# Interface mutations in a minibinder against a PPC domain-containing protein

The target was a PPC domain-containing protein from Bilateria, possibly a single domain of it. Its site consisted mostly of loops, with a few strand residues and a helical lysine.

Target sequence: MDVVSAKSSTTETYMIRLRPGQEIKTCLENLVEKNKLQAAFVMTAVGSVTKATLRFAHDAGSSTNRIHTFEEQMEIVSLVGTLNEEAHLHISLSDKDGKVIGGHVMGDLIVFTTCEVVIGNCAGLRVTRPFDASTGFPELACNKVDE

Starting minibinder, 91 residues: GRLPEVDWKNFRGADLHRLYERYKGDAELKAIYELQKKAARAYSFGTDKSEAELDRLFAEVRRRLKAWLQRNPDANALLRRIVRESARARQ

This is the structural model for those sequences.
Amino acid sequence: MDVVSAKSSTTETYMIRLRPGQEIKTCLENLVEKNKLQAAFVMTAVGSVTKATLRFAHDAGSSTNRIHTFEEQMEIVSLVGTLNEEAHLHISLSDKDGKVIGGHVMGDLIVFTTCEVVIGNCAGLRVTRPFDASTGFPELACNKVDE
Amino acid sequence: GRLPEVDWKNFRGADLHRLYERYKGDAELKAIYELQKKAARAYSFGTDKSEAELDRLFAEVRRRLKAWLQRNPDANALLRRIVRESARARQ
Repeated sequence: MDVVSAKSSTTETYMIRLRPGQEIKTCLENLVEKNKLQAAFVMTAVGSVTKATLRFAHDAGSSTNRIHTFEEQMEIVSLVGTLNEEAHLHISLSDKDGKVIGGHVMGDLIVFTTCEVVIGNCAGLRVTRPFDASTGFPELACNKVDE
Repeated sequence: GRLPEVDWKNFRGADLHRLYERYKGDAELKAIYELQKKAARAYSFGTDKSEAELDRLFAEVRRRLKAWLQRNPDANALLRRIVRESARARQ
């Protein structure tokens, strides 16, 4: 079975802290652009938010497109994803009762007190999102920069 | 009369790509396909689209495709076969 793969022997890392009121997705996208990162991903994140807009799993294009905005203080349990060409992020958040909900990040991830994030970049690789005919969506492609 | 319906419940974006490959010279189908690709990108990356707006984009693709297929019987038959085959492959 054929898989999309490319090897990098070096990961560059960035340690950042986001401040109250900053929007996490936008800040990460800006970091990628500013540093011209081509194969970036979220290694880890810890912190809290006051708002999040998430999409839940369902069939694309159906009337069951489930997007919900949460406005409450929540702990970031996990934030994972890839950042090229656009951010593709999933998050898990816990509420005041410790219940966890998560999904695809649409946006509005507003920092409550702090968000500490470590970003990795696979040096020498370039990630793009060409349309994949078999899925009908833009999907990850990855190549060495000089290839 | 009206042409037999495509099994829209099982219709996927990849099926539209396969149809488009056969009818690349048709300007209206190309526009429909481009709209589908725009909708799919908005869905994949959460670009400031409300749930209603995303639903509207996909619904517009479906509406235009249905109308085009009624004017293109060979394409309608082909898409029906494509959708049936792809649905069976997923079982």

All structures and outcomes were computed, and none was checked experimentally.

Initially, binder helix 1 lay against target Ala133 and Ser134, helix 2 covered Phe131, Phe137 and Pro138, and helix 3 met Asn65 to Ile67. Each candidate was made from the best design so far and compared with it.

## K37L and S44T

K37L with S44T probably impaired binding severely and was rejected. Binder Lys37 had rested on target Phe131, while Ser44 touched target Pro138 and hydrogen-bonded through its backbone to His104. The candidate could not be placed reliably, leaving the cause unresolved.

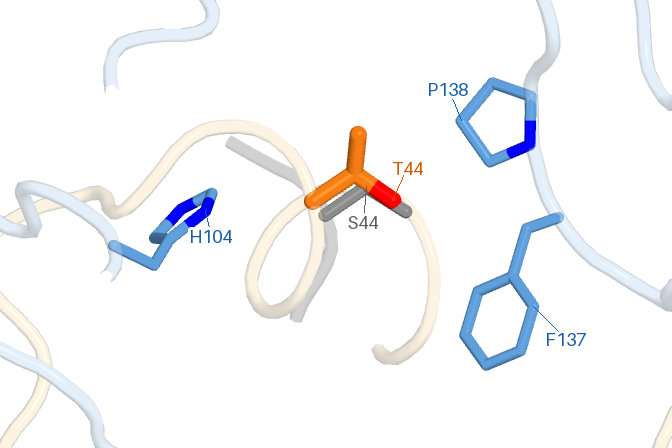
S44T near target His104, Phe137 and Pro138, with the old side chain gray, the new one orange and target residues blue. These views use one predicted model apiece and draw its polar contacts as dashes; the description keeps to bonds found in a majority of the models.

## A14G, Y43F and F45K

Against A14G, Y43F and F45K, the starting design held the predicted advantage. Binder Ala14 had contacted target Ser134, Tyr43 had met Arg55, Ala60 and Phe137, and Phe45 had lain against Glu86, Arg129 and Pro138. Some of this packing may have suffered, but the new binding geometry was uncertain.

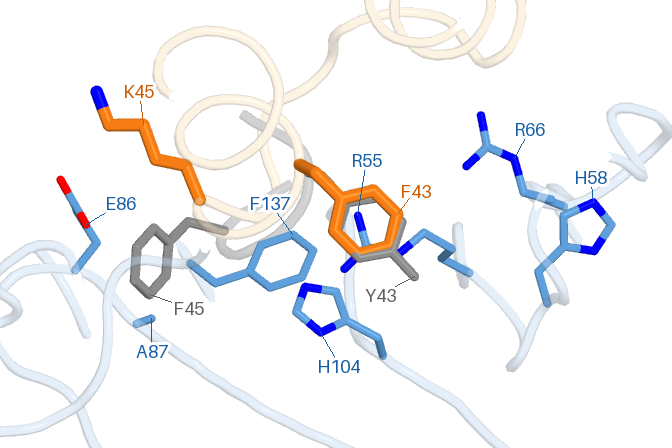
Y43F and F45K with target Arg55, Glu86, His104 and Phe137.

## F45Y, E51A and L54S

The F45Y, E51A and L54S candidate was classed as affinity-enhancing in the prediction and became the best design so far. Binder Tyr45 retained the ring packing and added hydrogen bonds to target Arg129 and the Pro138 backbone. Binder Glu51 had spanned target Asn65 to Ile67, whereas Ala51 contacted only Asn65, bonding through its own backbone. Binder Ser54 replaced a marginal leucine contact with a hydrogen bond to the same asparagine.

These polar contacts may together have outweighed the lost backbone bonds from binder positions 44 and 45 to target His104 and Lys25.

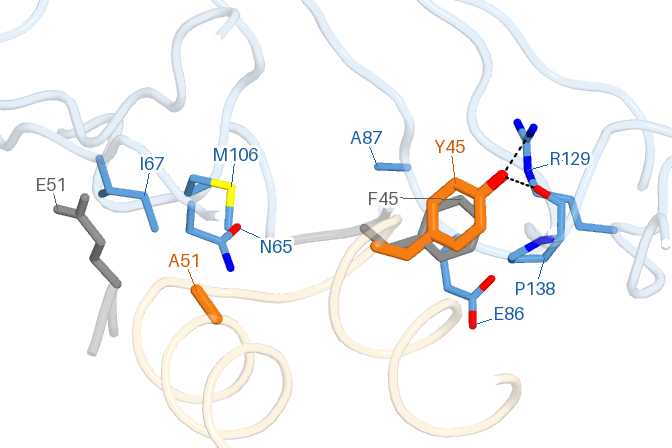
F45Y and E51A with target Asn65, Ile67, Arg129 and Pro138.

## R12Y and A40I

Under R12Y and A40I, predicted affinity fell sharply. Binder Arg12 had packed against target Ala60 and Gly61, and Ala40 against Phe137. Branched isoleucine may have been too bulky there, although no dependable pose emerged and R12Y could have contributed.

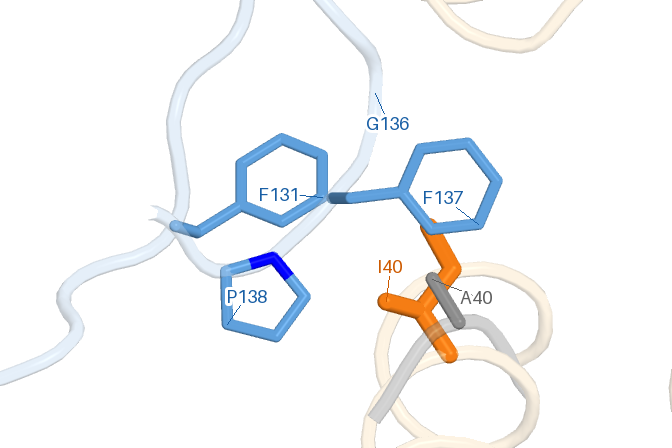
A40I laid onto the earlier design's pose, near target Phe131, Phe137 and Pro138.

## A14S and Y45N

The A14S and Y45N candidate was predicted to bind better and was kept. Binder Ser14 touched target Ser134 as alanine had. Binder Asn45 gave up the tyrosine's packing and hydrogen bonds, only grazing target Lys25 and Glu86, and binder Arg41 lost its salt bridge to Glu86. These contacts did not explain the gain.

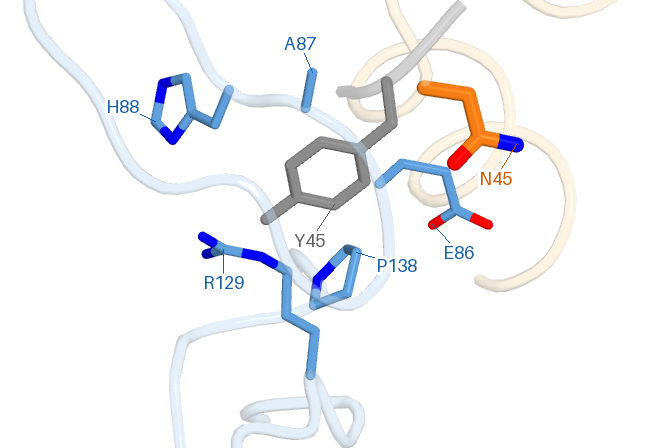
Y45N with target Glu86, His88, Arg129 and Pro138.

## G46S and D48V

G46S with D48V gave a probable improvement in modelled binding and was carried forward. Binder Ser46 preserved glycine's backbone bond to target Lys25 and added a hydrogen bond to His104. Binder Asp48 had sat near the similarly negative target Asp108, whereas neutral Val48 brushed target Thr53 and Met106. The new bond, relief of repulsion, or both may have helped. Binder Asp55 also gained a bond to the target Asn65 backbone.

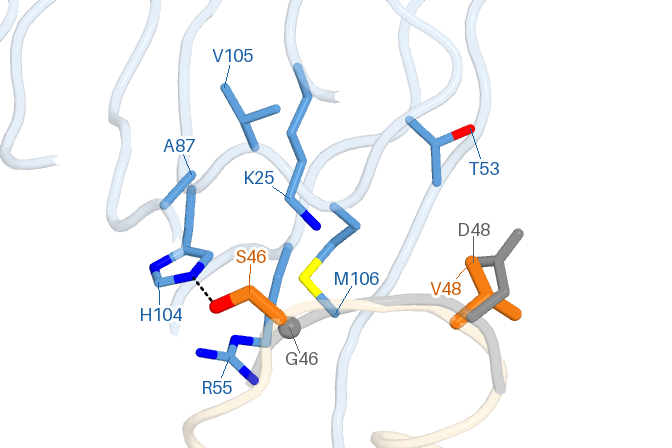
G46S and D48V with target Lys25, Thr53, His104 and Met106.

## G13V and K37F

For G13V with K37F, the computed advantage went to the best design so far. Binder Val13 packed against target Gly61, Gly136 and Phe137, where glycine had made little contact, and Phe37 replaced lysine against target Phe131. However, binder Arg41 lost target Arg129 and Pro138, and binder Phe58 lost Ser63, suggesting that the added bulk displaced other contacts.

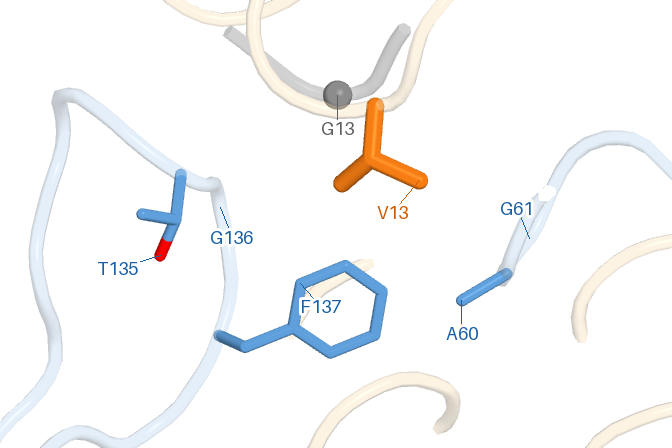
G13V with target Gly61, Gly136 and Phe137.

## T47I and F58Y

T47I with F58Y was predicted to be affinity-reducing. Binder position 47 still skimmed target Lys25 and Met106, and Tyr58 met target Ser63 as phenylalanine had. The contacts offered no explanation.

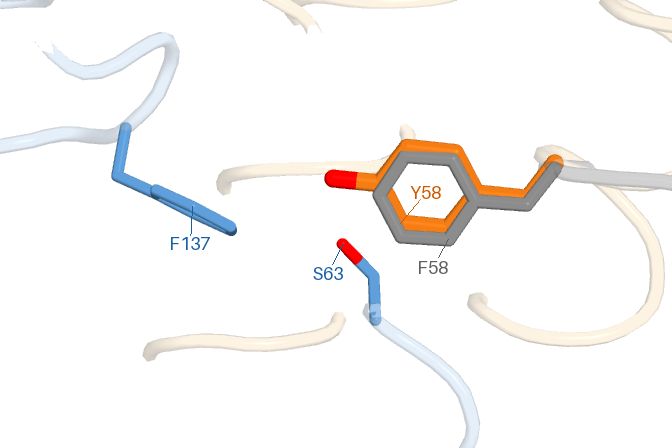
F58Y with target Ser63 and Phe137.

## G13T, H17M and R41W

With G13T, H17M and R41W, expected affinity moved downward. Binder Thr13 gained a bond to the target Thr135 backbone and contact with Phe137, while Met17 stayed on target Ala133. Binder Trp41 still met target Pro138 but lacked arginine's hydrogen bond to the Arg129 backbone, a plausible cost.

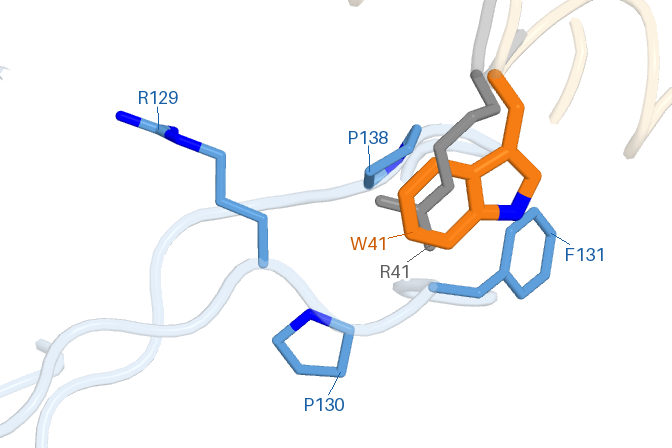
R41W with target Arg129, Phe131 and Pro138.

## G25D and T47N

The G25D and T47N candidate brought no predicted gain or loss and was not kept. Binder loop position 25 had no stable target contact before or after. Binder Asn47 remained faintly in touch with target Met106 but no longer Lys25. Both positions appeared peripheral.

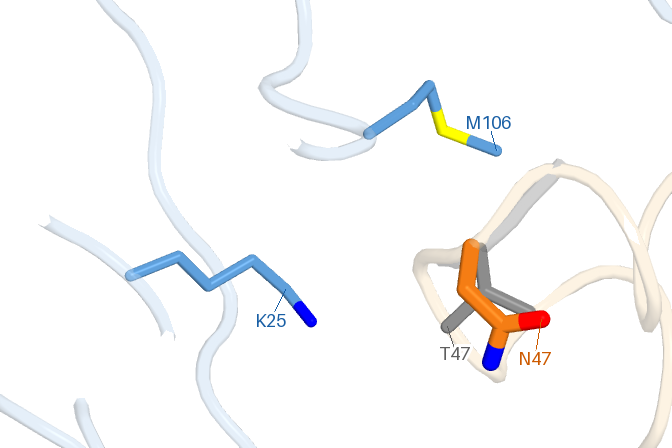
T47N with target Lys25 and Met106.

## K9N and S44T

K9N with S44T was a probable wash in the prediction and was not adopted. Binder position 9 stayed at the fringe near target Gly61, and Thr44 rested on target Pro138 as serine had. This tolerance pointed to K37L as the first candidate's likelier liability, although the surrounding design had since changed.

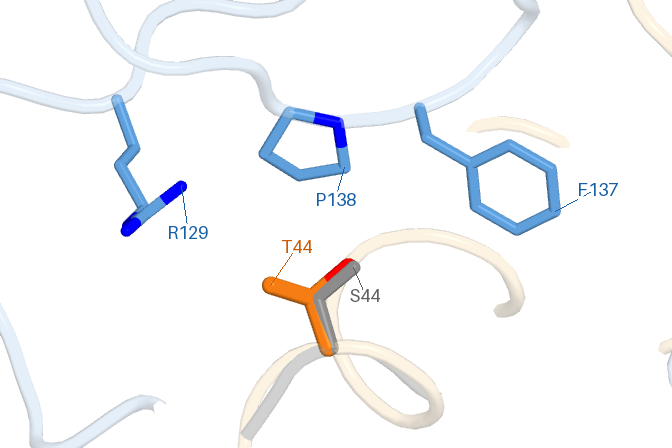
S44T with target Arg129, Phe137 and Pro138.

## H17S, K37L and F58I

Against H17S, K37L and F58I, the best design so far had a large predicted advantage. Binder Ser17 and Leu37 maintained the contacts with target Ala133 and Phe131, but Ile58 lost the ring's contact with target Ser63. That loss may have mattered, as may K37L, which again accompanied a steep decline.

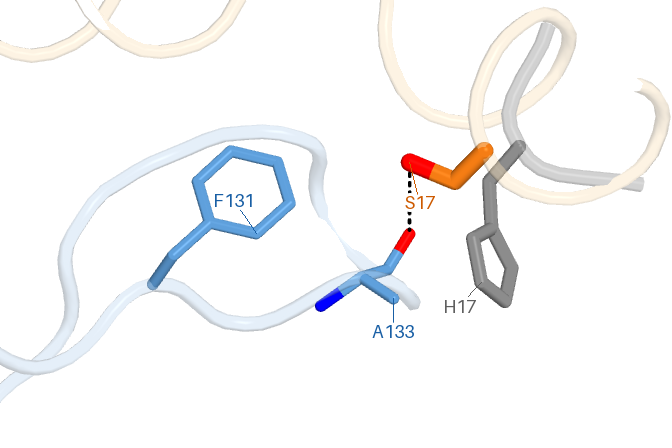
H17S with target Phe131 and Ala133.

## A40M and F58Y

A40M with F58Y was computed to be strongly affinity-reducing. Binder Met40 kept alanine's contact with target Phe137 and extended to Ser63, which binder Tyr58 now scarcely reached. The long methionine may have crowded the ring, since F58Y had fared less badly alongside T47I.

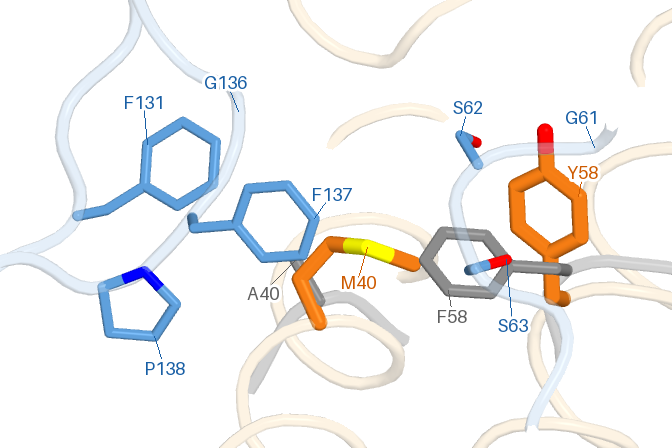
A40M and F58Y with target Gly61, Ser63 and Phe137.

## A40L, S46T and F58L

Under A40L, S46T and F58L, modelled affinity dropped steeply, and no trustworthy pose remained. Binder Ala40 had contacted target Phe137, Ser46 had bonded to Lys25 and His104, and Phe58 had met Ser63. Crowding at binder position 40 was again plausible, but could not be separated from the other changes.

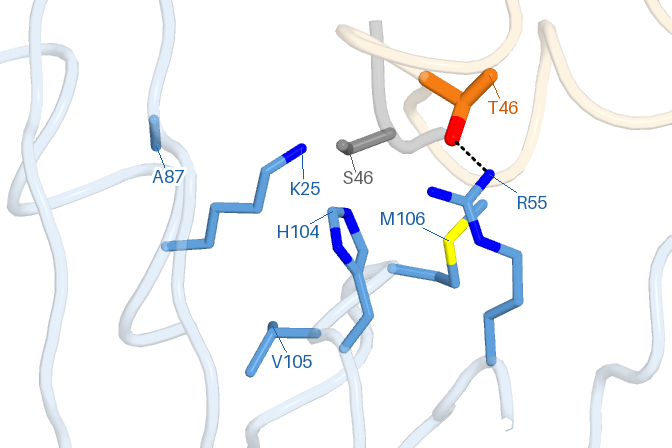
S46T with target Lys25, His104 and Met106.

## A40V and D55E

The A40V and D55E candidate was predicted to bind worse and was dropped. Binder Glu55 preserved aspartate's bonds to target Asn65 and added contact with Thr64. Binder Val40 reached target Phe131 and Pro138 besides Phe137, while binder Ser14 lost Ser134. Even valine may have been too large for this close approach.

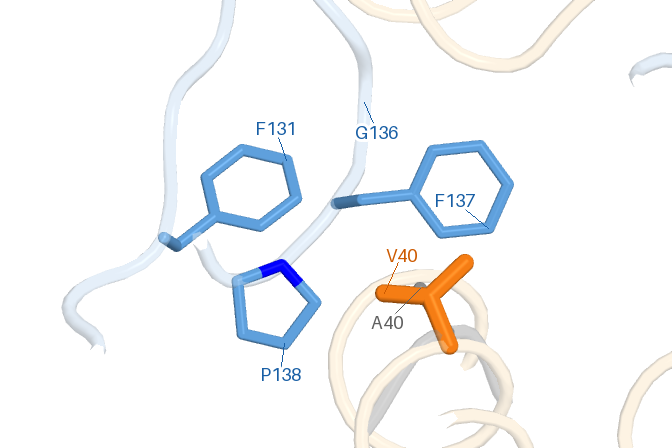
A40V with target Phe131, Phe137 and Pro138.

## F11L, Y43N and F58L

F11L, Y43N and F58L gave a probable impairment in computed binding. Binder Asn43 hydrogen-bonded to target Arg55 but lacked tyrosine's packing against Arg55, Asn65 and Phe137. Binder Leu11 lost a faint contact with target Gly61, and Leu58 left Ser63. Hydrogen bonds from binder Ala51, Ser54 and Asp55 to target Asn65 were also lost, suggesting that the aromatic rings had helped seat helix 3.

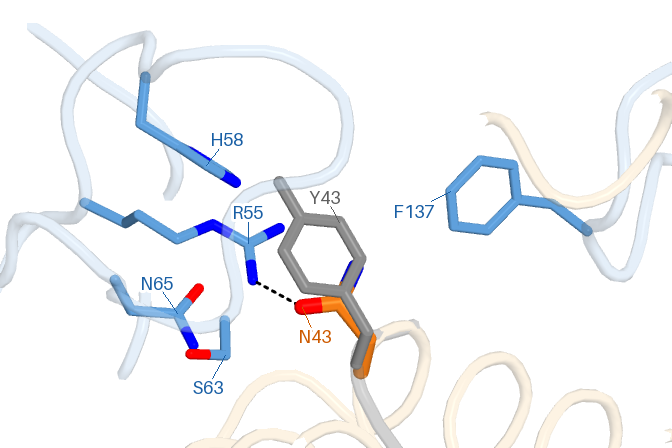
Y43N with target Arg55, Asn65 and Phe137.

## S46T and V48A

Compared with S46T and V48A, the best design so far was favored in predicted binding. Binder Thr46 added a bond to target Lys25 and packed against His104 and Met106, but lost serine's hydrogen bond to His104. Binder Ala48 lacked valine's light contact with target Thr53 and Met106. Either loss could have been responsible.

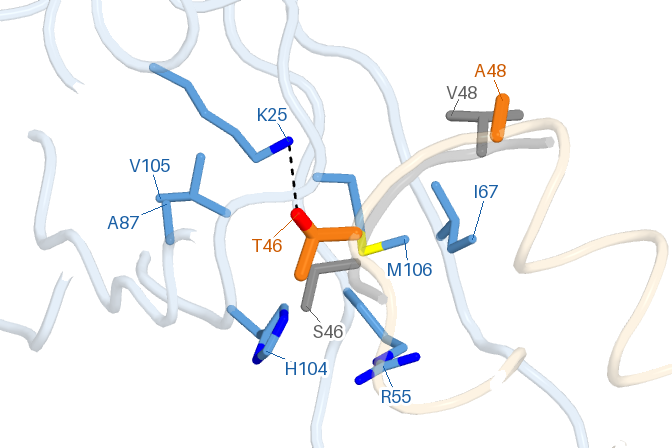
S46T and V48A with target Lys25, Thr53, His104 and Met106.

## Final design

The best design overall carried A14S, F45N (by way of tyrosine), G46S, D48V, E51A and L54S. It was predicted to bind far better than the start, and its interface was modelled with confidence.

Final sequence: GRLPEVDWKNFRGSDLHRLYERYKGDAELKAIYELQKKAARAYSNSTVKSAAESDRLFAEVRRRLKAWLQRNPDANALLRRIVRESARARQ

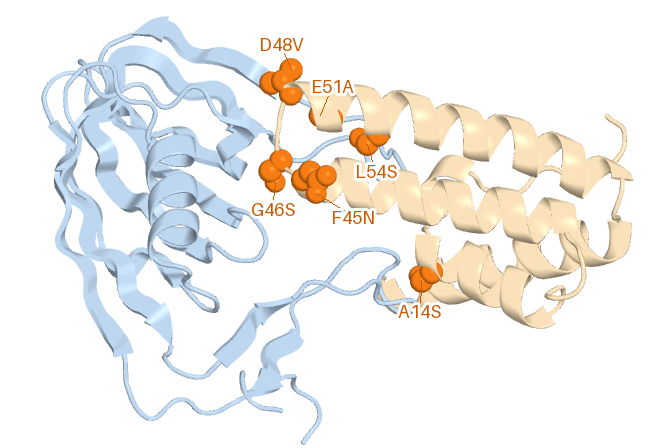
The final complex, with the target pale blue, the binder pale orange and side chains that differ from the start as orange spheres.

## What the predictions favored

Because mutations came in groups, preferences at single positions were inferences. Binder helix 2 carried the center of the interface. The predictions favored Lys37 against target Phe131, a small Ala40 against Phe137, a hydrogen-bonding Arg41 at the Arg129 backbone, and an aromatic Tyr43 across Arg55, Asn65 and Phe137. Binder position 44 accepted serine or threonine in the improved design, and position 45 needed no ring.

Around this center, they favored short hydrogen-bonding residues: binder Ser46 at target Lys25 and His104, and binder Ser54, Asp55 and the Ala51 backbone at target Asn65. They also favored an uncharged binder residue 48, such as valine, and binder Phe58 against target Ser63. The changes to avoid were enlarging binder Ala40 or Gly13 and replacing Lys37, Arg41, Tyr43 or Phe58. Every candidate containing one was predicted to bind worse, even when it gained contacts.